Target, translation initiation factor IF-3 from Orientia: MRSFISTNKSSGYLKVNGEIKAKQVRLIDESGNMIGITSLSEAISKAEMAGLDLVEFSQSDLPLCKILDYSKYKYEIKKKAQQAKKKQTKVTVKEIKLRPNIADGDLAIKIKSIKQFLSKNNKVNISVIFKGREIVHAEFGKQILDNIIDVCQVEGKIDSPPKMQGQVITMTMSPNIIKT

Starting design, a 75-residue minibinder: SEELEAEAKELEQALALTAIAMRDAMMAMKGLKDADDEDEIKEEYYRDLVPRYNRLARKYDRLLRQYNRVKRRLQ

Folding the sequences together gives this model.
Amino acid sequence: MRSFISTNKSSGYLKVNGEIKAKQVRLIDESGNMIGITSLSEAISKAEMAGLDLVEFSQSDLPLCKILDYSKYKYEIKKKAQQAKKKQTKVTVKEIKLRPNIADGDLAIKIKSIKQFLSKNNKVNISVIFKGREIVHAEFGKQILDNIIDVCQVEGKIDSPPKMQGQVITMTMSPNIIKT
Amino acid sequence: SEELEAEAKELEQALALTAIAMRDAMMAMKGLKDADDEDEIKEEYYRDLVPRYNRLARKYDRLLRQYNRVKRRLQ
């Protein structure tokens, strides 16, 4: 109920040193040894002698407290959380370039690559590049991209629809990969 | 006196431990500056280390003055 008191930060905050209210604590020293039940003043003095902090880890009448570098502890916890989140999110964009007159065999190879990239949780940027008079047949580029959409619909979905920009039609597909 | 000698030994220990903590903080600050990959979490840690180092340095100076007084009284 007392959220307004604002005596601490909202996330991941532990009580340290003078913020600890208990009269006695279960003390673990800087080497990880259980010292046992120790007065608060004695525990703080031990932490200060080591050049470290006394940190409260449990909330009870006899809390567990450890002597450690609290700044380092906070840093390591945040870095571990950052790395765990980064492993869950992989954003890489792969490029695939095509010509409007691509042969069926070569197109099959490109489609296989697109499927592999999508299966590995990559976005794919697919471009059909026209040269010279080829632009008069821009519909062929659109047809190729529509075919790719149909064939790859299990592995991915359209992120950005086909769009003509100069002599290039570009679209982007995003993966549909379900975690295994 | 035995009491002054015991106090001097306690101060020597406190000085040594404080110096180690200062060196560790300085090494941590150097490691964060040497990284090309600067991010917000590293910057936050660095900002915590500066005042920590300054507090340890003030403690060291205080202990050193106490130690010097004790050593003079032993002479």
């Amino acid at each position: 109920m007392r959220s307004f008191i604002s005596t601490n930060k909202s996330s991941g905050y532990l009580k340290v040193n003078g913020e600890i209210k208990a009269k006695q604590v279960r003390l673990i020293d800087e080497s990880g040894n259980m010292i046992g039940i120790t007065s608060l003043s004695e525990a703080i003095s031990k932490a200060e002698m080591a050049g470290l902090d006394l940190v409260e880890f449990s909330q009870s009448d006899l809390p567990l407290c450890k002597i450690l570098d609290y700044s380092k502890y906070k840093y390591e916890i945040k870095k571990k959380a950052q790395q765990a989140k980064k492993k869950q999110t992989k954003v890489t964009v792969k490029e695939i370039k095509l010509r409007p007159n691509i042969a069926d065999g070569d197109l099959a190879i490109k489609i296989k690559s697109i499927k592999q990239f999508l299966s590995k949780n990559n976005k794919v940027n697919i471009s059909v590049i026209f040269k010279g008079r080829e632009i008069v047949h821009a519909e062929f580029g659109k047809q190729i991209l529509d075919n790719i959409i149909d064939v790859c619909q299990v592995e991915g979905k359209i992120d950005s629809p086909p769009k003509m920009q100069g002599q290039v039609i570009t679209m982007t597909m995003s993966p549909n990969i379900i975690k295994t | 006196s035995e009491e002054l000698e015991a106090e001097a030994k306690e101060l020597e220990q406190a000085l040594a431990l404080t110096a180690i903590a200062m060196r560790d903080a300085m090494m941590a600050m150097k490691g964060l500056k040497d990284a090309d990959d600067e991010d917000e979490i590293k910057e936050e840690y660095y900002r915590d280390l500066v005042p920590r180092y300054n507090r340890l340095a003030r403690k060291y100076d205080r202990l050193l003055r106490q130690y010097n007084r004790v050593k003079r009284r032993l002479q």

The site on the target includes a patch running from Glu48 through Met49, Ala50 and Gly51 to Asp53, the acidic loop residues Glu30 and Asp69, and a lysine-rich helix extending from Ser71 past Tyr75 to Gln82. The binder meets it mainly with its second helix. All structures and binding effects described here are predicted, not measured.

Round 1 puts lysine in place of Leu17 and asparagine in place of Lys59, and predicted affinity is far higher. On the binder's first helix, Leu17 rested on target Met49; lysine instead lies against Ala50 and forms a salt bridge with Glu30. On the second helix, Asn59 gives up a hydrogen bond to the backbone of target Glu48, while binder Arg55 now pairs with target Asp53. The new charge pairs plausibly help, though neither swap is isolated. Both enter the running best.

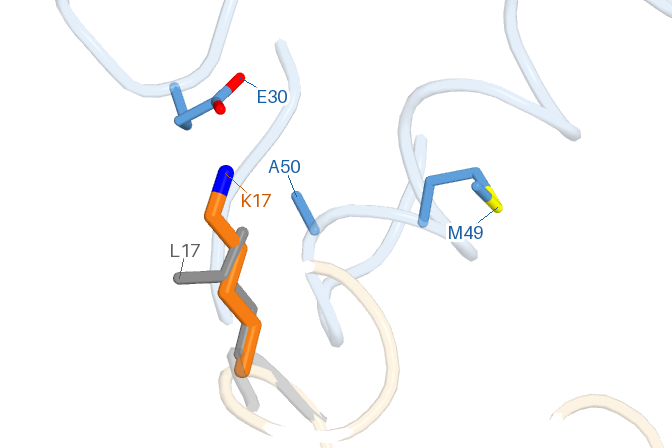
Lysine (orange) in place of Leu17 (gray, overlaid on the new pose), with target Glu30, Met49 and Ala50 in blue. Only one of the repeated predictions is pictured each time, with dashes for its possible hydrogen bonds; some don't hold up in repeat predictions, and the text doesn't count them.

With aspartate in place of Glu43 and valine in place of Arg52, round 2 ranks far lower. No reliable binding mode emerges. Glu43 had no steady contact, but Arg52 bridged target Asp53 and Asp69 and hydrogen-bonded to the Gly51 backbone, which a short, nonpolar side chain cannot do.

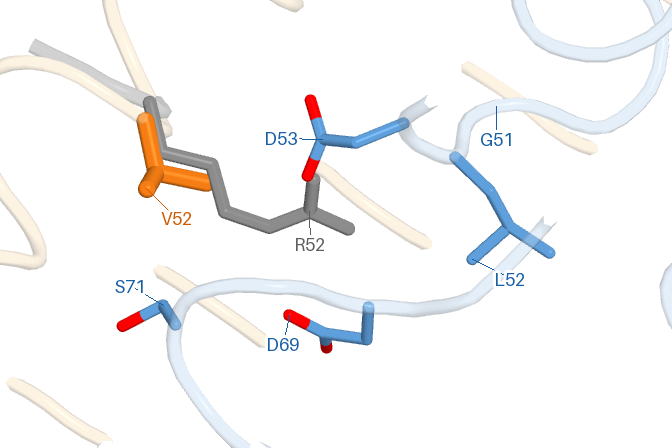
Valine in place of Arg52, with target Gly51, Asp53 and Asp69.

Round 3, alanine in place of Asp48 and aspartate in place of Leu49, underperforms badly in silico. The binder's placement becomes uncertain. Alanine cannot keep the salt bridge to target Lys74, and aspartate puts charge where leucine grazed Ser71.

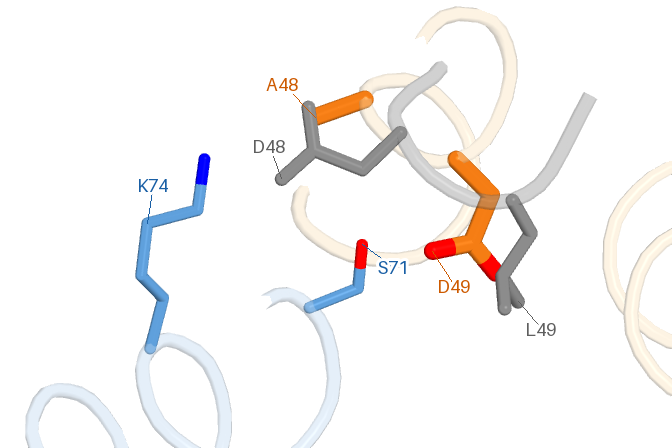
Alanine and aspartate in place of Asp48 and Leu49, with target Ser71 and Lys74.

Phenylalanine in place of Tyr45 and lysine in place of Arg55 leave round 4 far behind in the prediction. The ring still lies on target Ser71, Lys72 and Tyr75, and lysine still pairs with Asp53, so the contacts do not explain the drop.

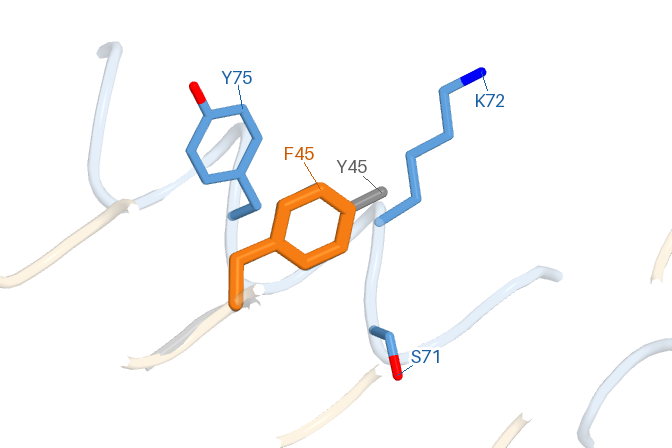
Phenylalanine in place of Tyr45, with target Ser71, Lys72 and Tyr75.

Round 5 has serine in place of Ala35 and aspartate in place of Asn59; the modelled interface deteriorates sharply. Ser35, in the binder's loop, only brushes target Tyr75. Asp59 sits near target Glu48, and repulsion may outweigh the contacts that binder Leu32 and Asp37 gain.

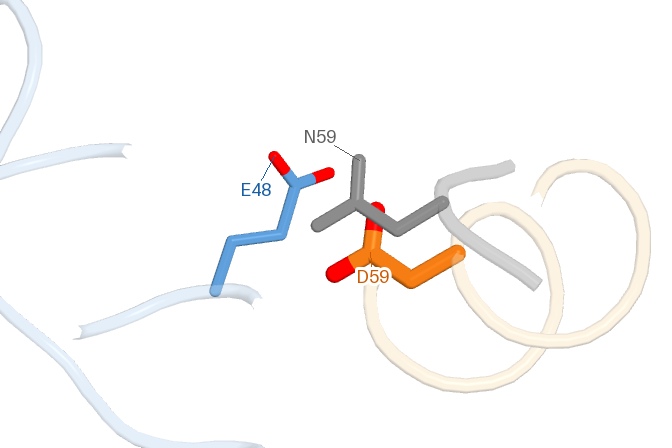
Aspartate in place of Asn59, with target Glu48.

In round 6, leucine in place of Glu44 and asparagine in place of Tyr45 give far lower predicted affinity. No dependable complex results, probably because the swaps remove both a salt bridge to target Lys78 and the ring lying along the target helix.

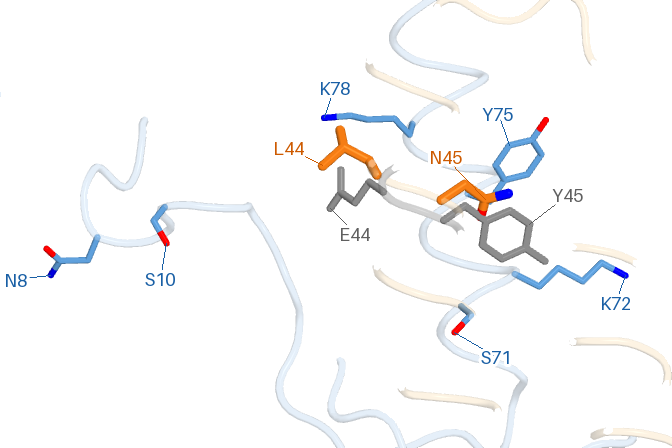
Leucine and asparagine in place of Glu44 and Tyr45, with target Ser71, Lys72, Tyr75 and Lys78.

Round 7, lysine in place of Glu40 and aspartate in place of Arg47, ranks about level and is not kept. Neither position steadily touches the target before or after, which may be why the charge reversals are tolerated.

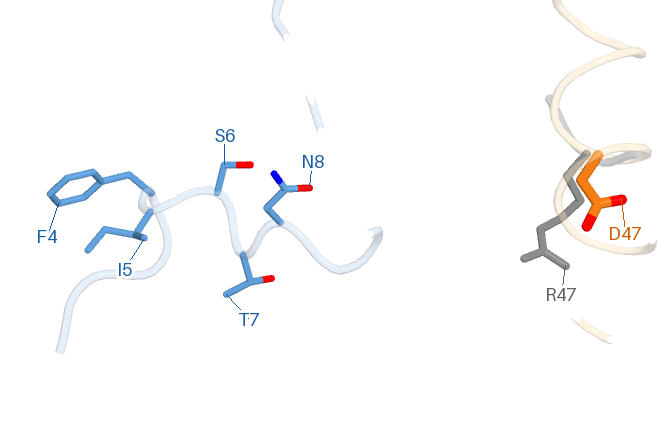
Aspartate in place of Arg47, with target Phe4 through Asn8.

With valine in place of Ala14 and methionine in place of Asp48, round 8 underperforms in silico. Position 14 stays against target Met49. Methionine trades the salt bridge to target Lys74 for packing against Tyr70, Ser71 and Lys74. Binder Glu44 takes up that bridge, but binder Lys17 loses its contacts, and the added packing apparently does not compensate.

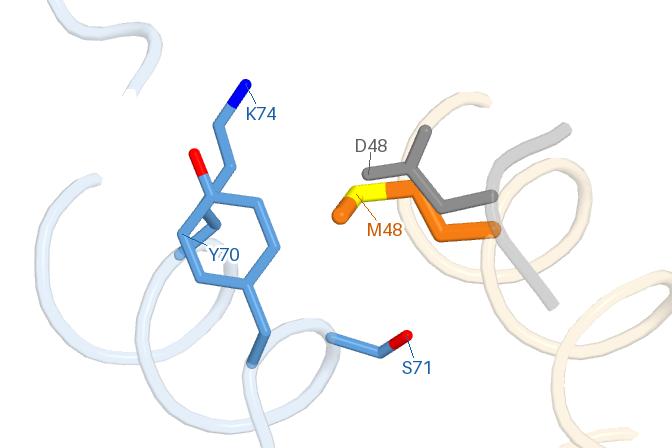
Methionine in place of Asp48, with target Tyr70, Ser71 and Lys74.

Round 9 puts tryptophan in place of both Glu44 and Asp48 and comes out far behind in the prediction. The binder finds no convincing position. These acids paired with target Lys78 and Lys74, whose charges bulky neutral rings cannot balance.

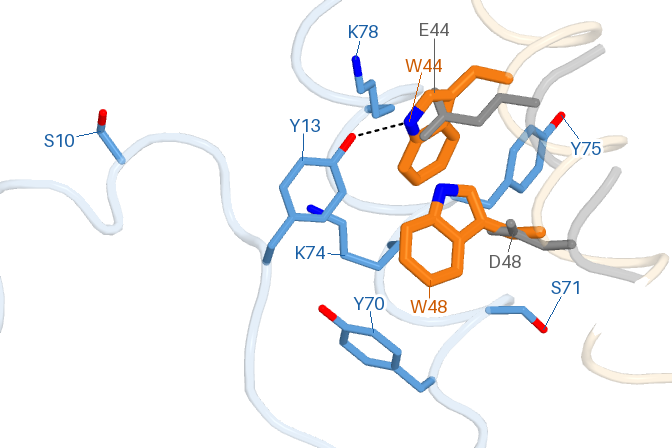
Tryptophan in place of Glu44 and Asp48, with target Lys74 and Lys78.

For round 10, aspartate in place of Glu40 and arginine in place of Ile41, predicted affinity is much lower. The bound arrangement is unresolved. Glu40 had no lasting contact, whereas Ile41 nestled against target Tyr75, Lys78 and Gln82, where nearby lysines would likely repel arginine.

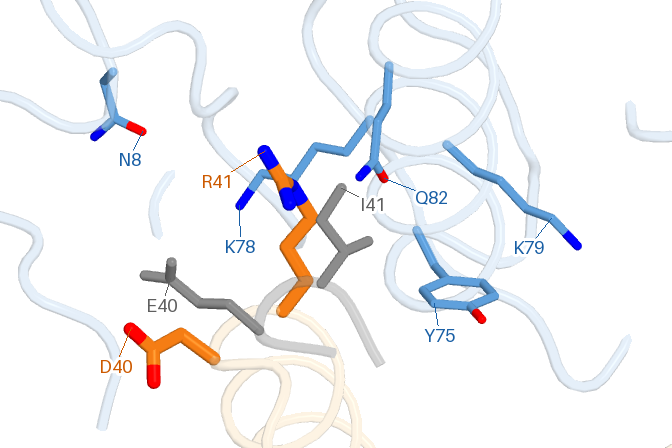
Aspartate and arginine in place of Glu40 and Ile41, with target Tyr75, Lys78, Lys79 and Gln82.

Histidine in place of Asp48 and isoleucine in place of Asn59 make round 11 rank far lower. The complex cannot be modelled with confidence. Asn59 only skimmed target Glu48, so losing the acid opposite Lys74 is the likelier cause.

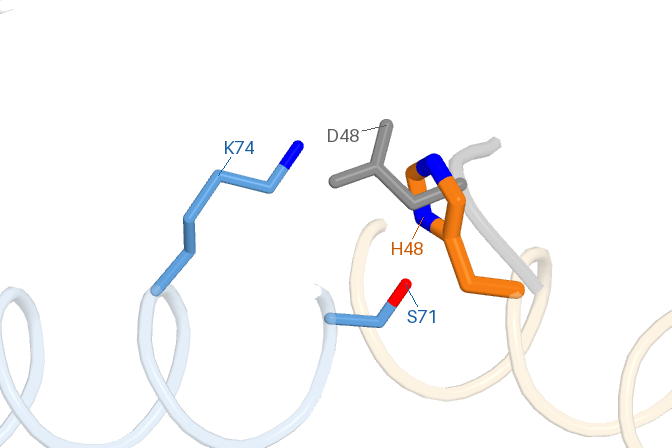
Histidine in place of Asp48, with target Ser71 and Lys74.

Round 12 carries valine in place of Tyr46 and leucine in place of Asp48, and it underperforms heavily in silico. Position 46 makes no steady contact either way. Leucine touches target Ser71 and Lys74 without pairing charges, and binder Lys17 loses its bridge to target Glu30. Packing again seems a poor substitute for the acid.

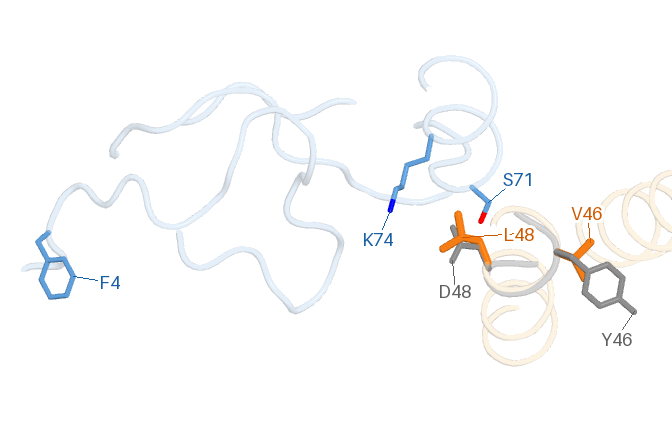
Valine and leucine in place of Tyr46 and Asp48, with target Phe4, Ser71 and Lys74.

In round 13, with aspartate in place of Thr18 and glutamate in place of Tyr45, the modelled interface deteriorates severely. No trustworthy pose remains. Thr18 lay at the edge of target Glu48, which could repel aspartate, and glutamate lacks the flat aromatic surface of Tyr45.

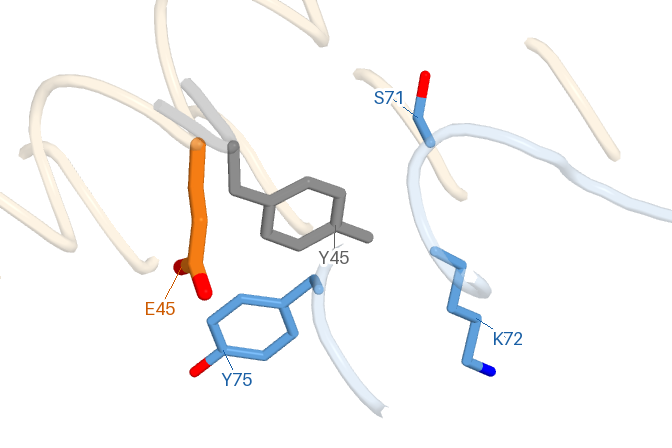
Glutamate in place of Tyr45, overlaid on the earlier pose, with target Ser71, Lys72 and Tyr75.

Round 14, valine in place of Ile41 and phenylalanine in place of Leu63, comes out ahead in the prediction. Valine keeps the packing against target Tyr75, Lys78 and Gln82 and adds Lys79. Leu63 scarcely reached target Met49, while the larger ring covers both Glu48 and Met49. Binder Ala21 also settles on target Gly51, and binder Asp39 hydrogen-bonds to target Gln82. A closer fit at either position could be responsible, and both swaps join the running best.

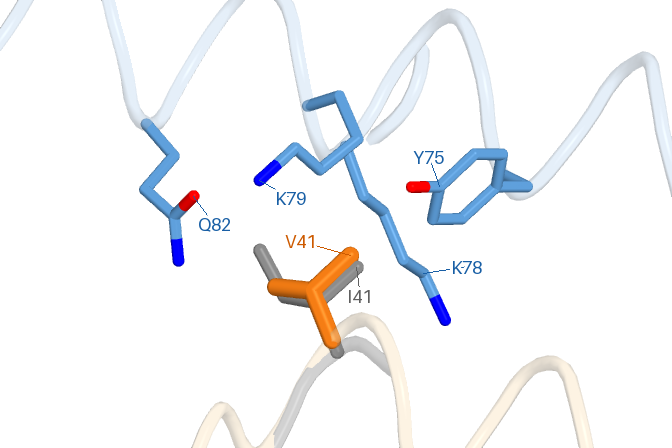
Valine in place of Ile41, with target Tyr75, Lys78, Lys79 and Gln82.

Aspartate in place of Lys42 and leucine in place of Val70 leave predicted affinity essentially unchanged in round 15. Asp42 turns a like-charge approach to target Lys79 into a salt bridge and hydrogen-bonds to Tyr75, while position 70 stays off the interface. The seemingly better pairing brings no clear gain, and neither swap is kept.

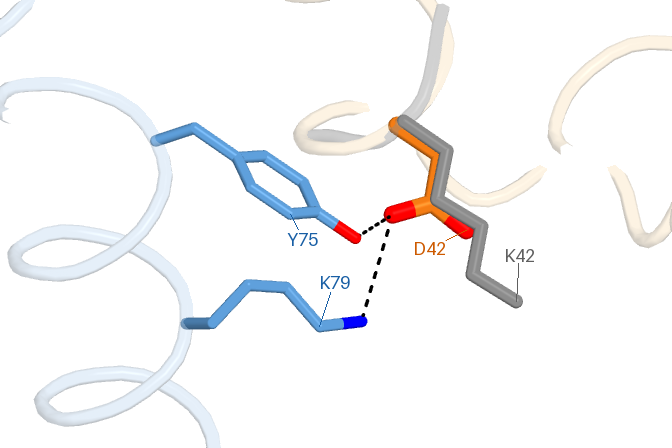
Aspartate in place of Lys42, with target Tyr75 and Lys79.

Round 16 puts asparagine in place of Ile20 and phenylalanine in place of Tyr45, and ranks lower. Position 20 has no steady target contact, and the ring keeps its partners. In the binder's loop, Asp37 and Glu38 gain contacts, but Asp39 loses its bonds to target Lys79 and Gln82, possibly a poor exchange.

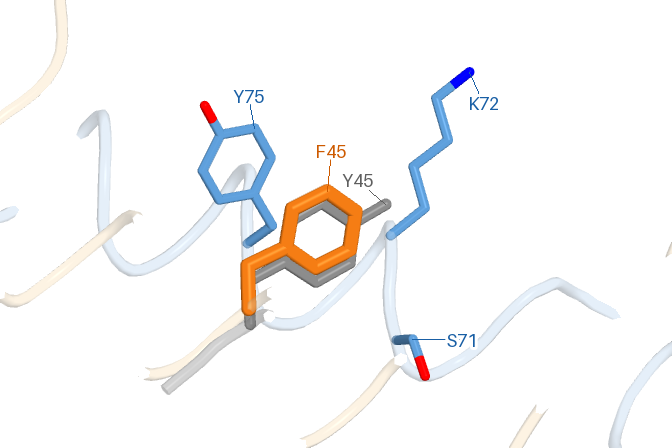
Phenylalanine in place of Tyr45, with target Ser71, Lys72 and Tyr75.

With asparagine in place of Ala21 and phenylalanine in place of Tyr45, round 17 comes out far behind in the prediction. Asn21 adds hydrogen bonds to the backbone of target Ala50 and Gly51, and the loop contacts shift as in round 16. The larger drop hints that alanine suits this close approach better, though the contacts do not show why.

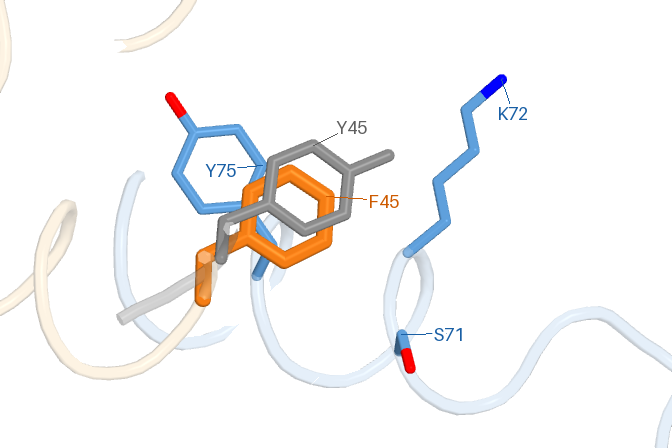
Phenylalanine in place of Tyr45, beside target Ser71, Lys72 and Tyr75.

Round 18 has glutamate in place of Ala21 and asparagine in place of Arg52; predicted affinity is far lower. The binder has no well-defined placement. Asparagine cannot reproduce the salt bridges to target Asp53 and Asp69, and glutamate adds negative charge near Gly51, in an already acidic region.

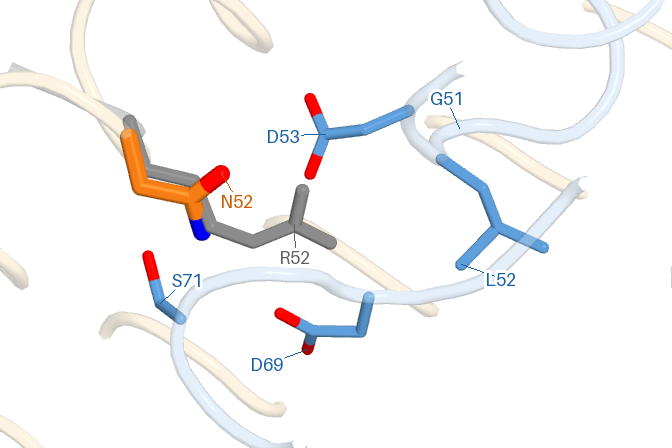
Asparagine in place of Arg52, overlaid on the earlier pose, with target Gly51, Asp53 and Asp69.

The best design overall is that of round 14, carrying Lys17, Val41, Asn59 and Phe63. It ranks far higher than the start, and its interface is predicted with confidence.

Final design: SEELEAEAKELEQALAKTAIAMRDAMMAMKGLKDADDEDEVKEEYYRDLVPRYNRLARNYDRFLRQYNRVKRRLQ

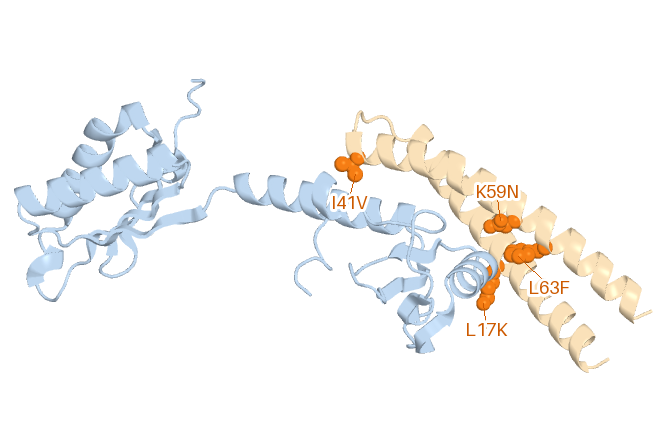
The final complex, with the target pale blue, the binder pale orange and side chains that differ from the start as orange spheres.

The predictions favor a binder that complements both charged regions of this target. Acids at binder positions 39, 44 and 48 face target Lys79, Lys78 and Lys74, while arginines at 52, 55 and 62 meet the acidic group of target Glu48, Asp53 and Asp69. For packing, they favor tyrosine at 45 and a compact nonpolar residue at 41 against the target helix, with alanine at 21 over target Gly51, lysine at 17 beside Ala50 and phenylalanine at 63 on Met49.

Because the swaps come in pairs, each single-position preference is an inference. The predictions argue against replacing binder Asp48 or Arg52 with neutral residues, changing Tyr45 even to phenylalanine, putting arginine at 41, or bringing acids close to target Glu48.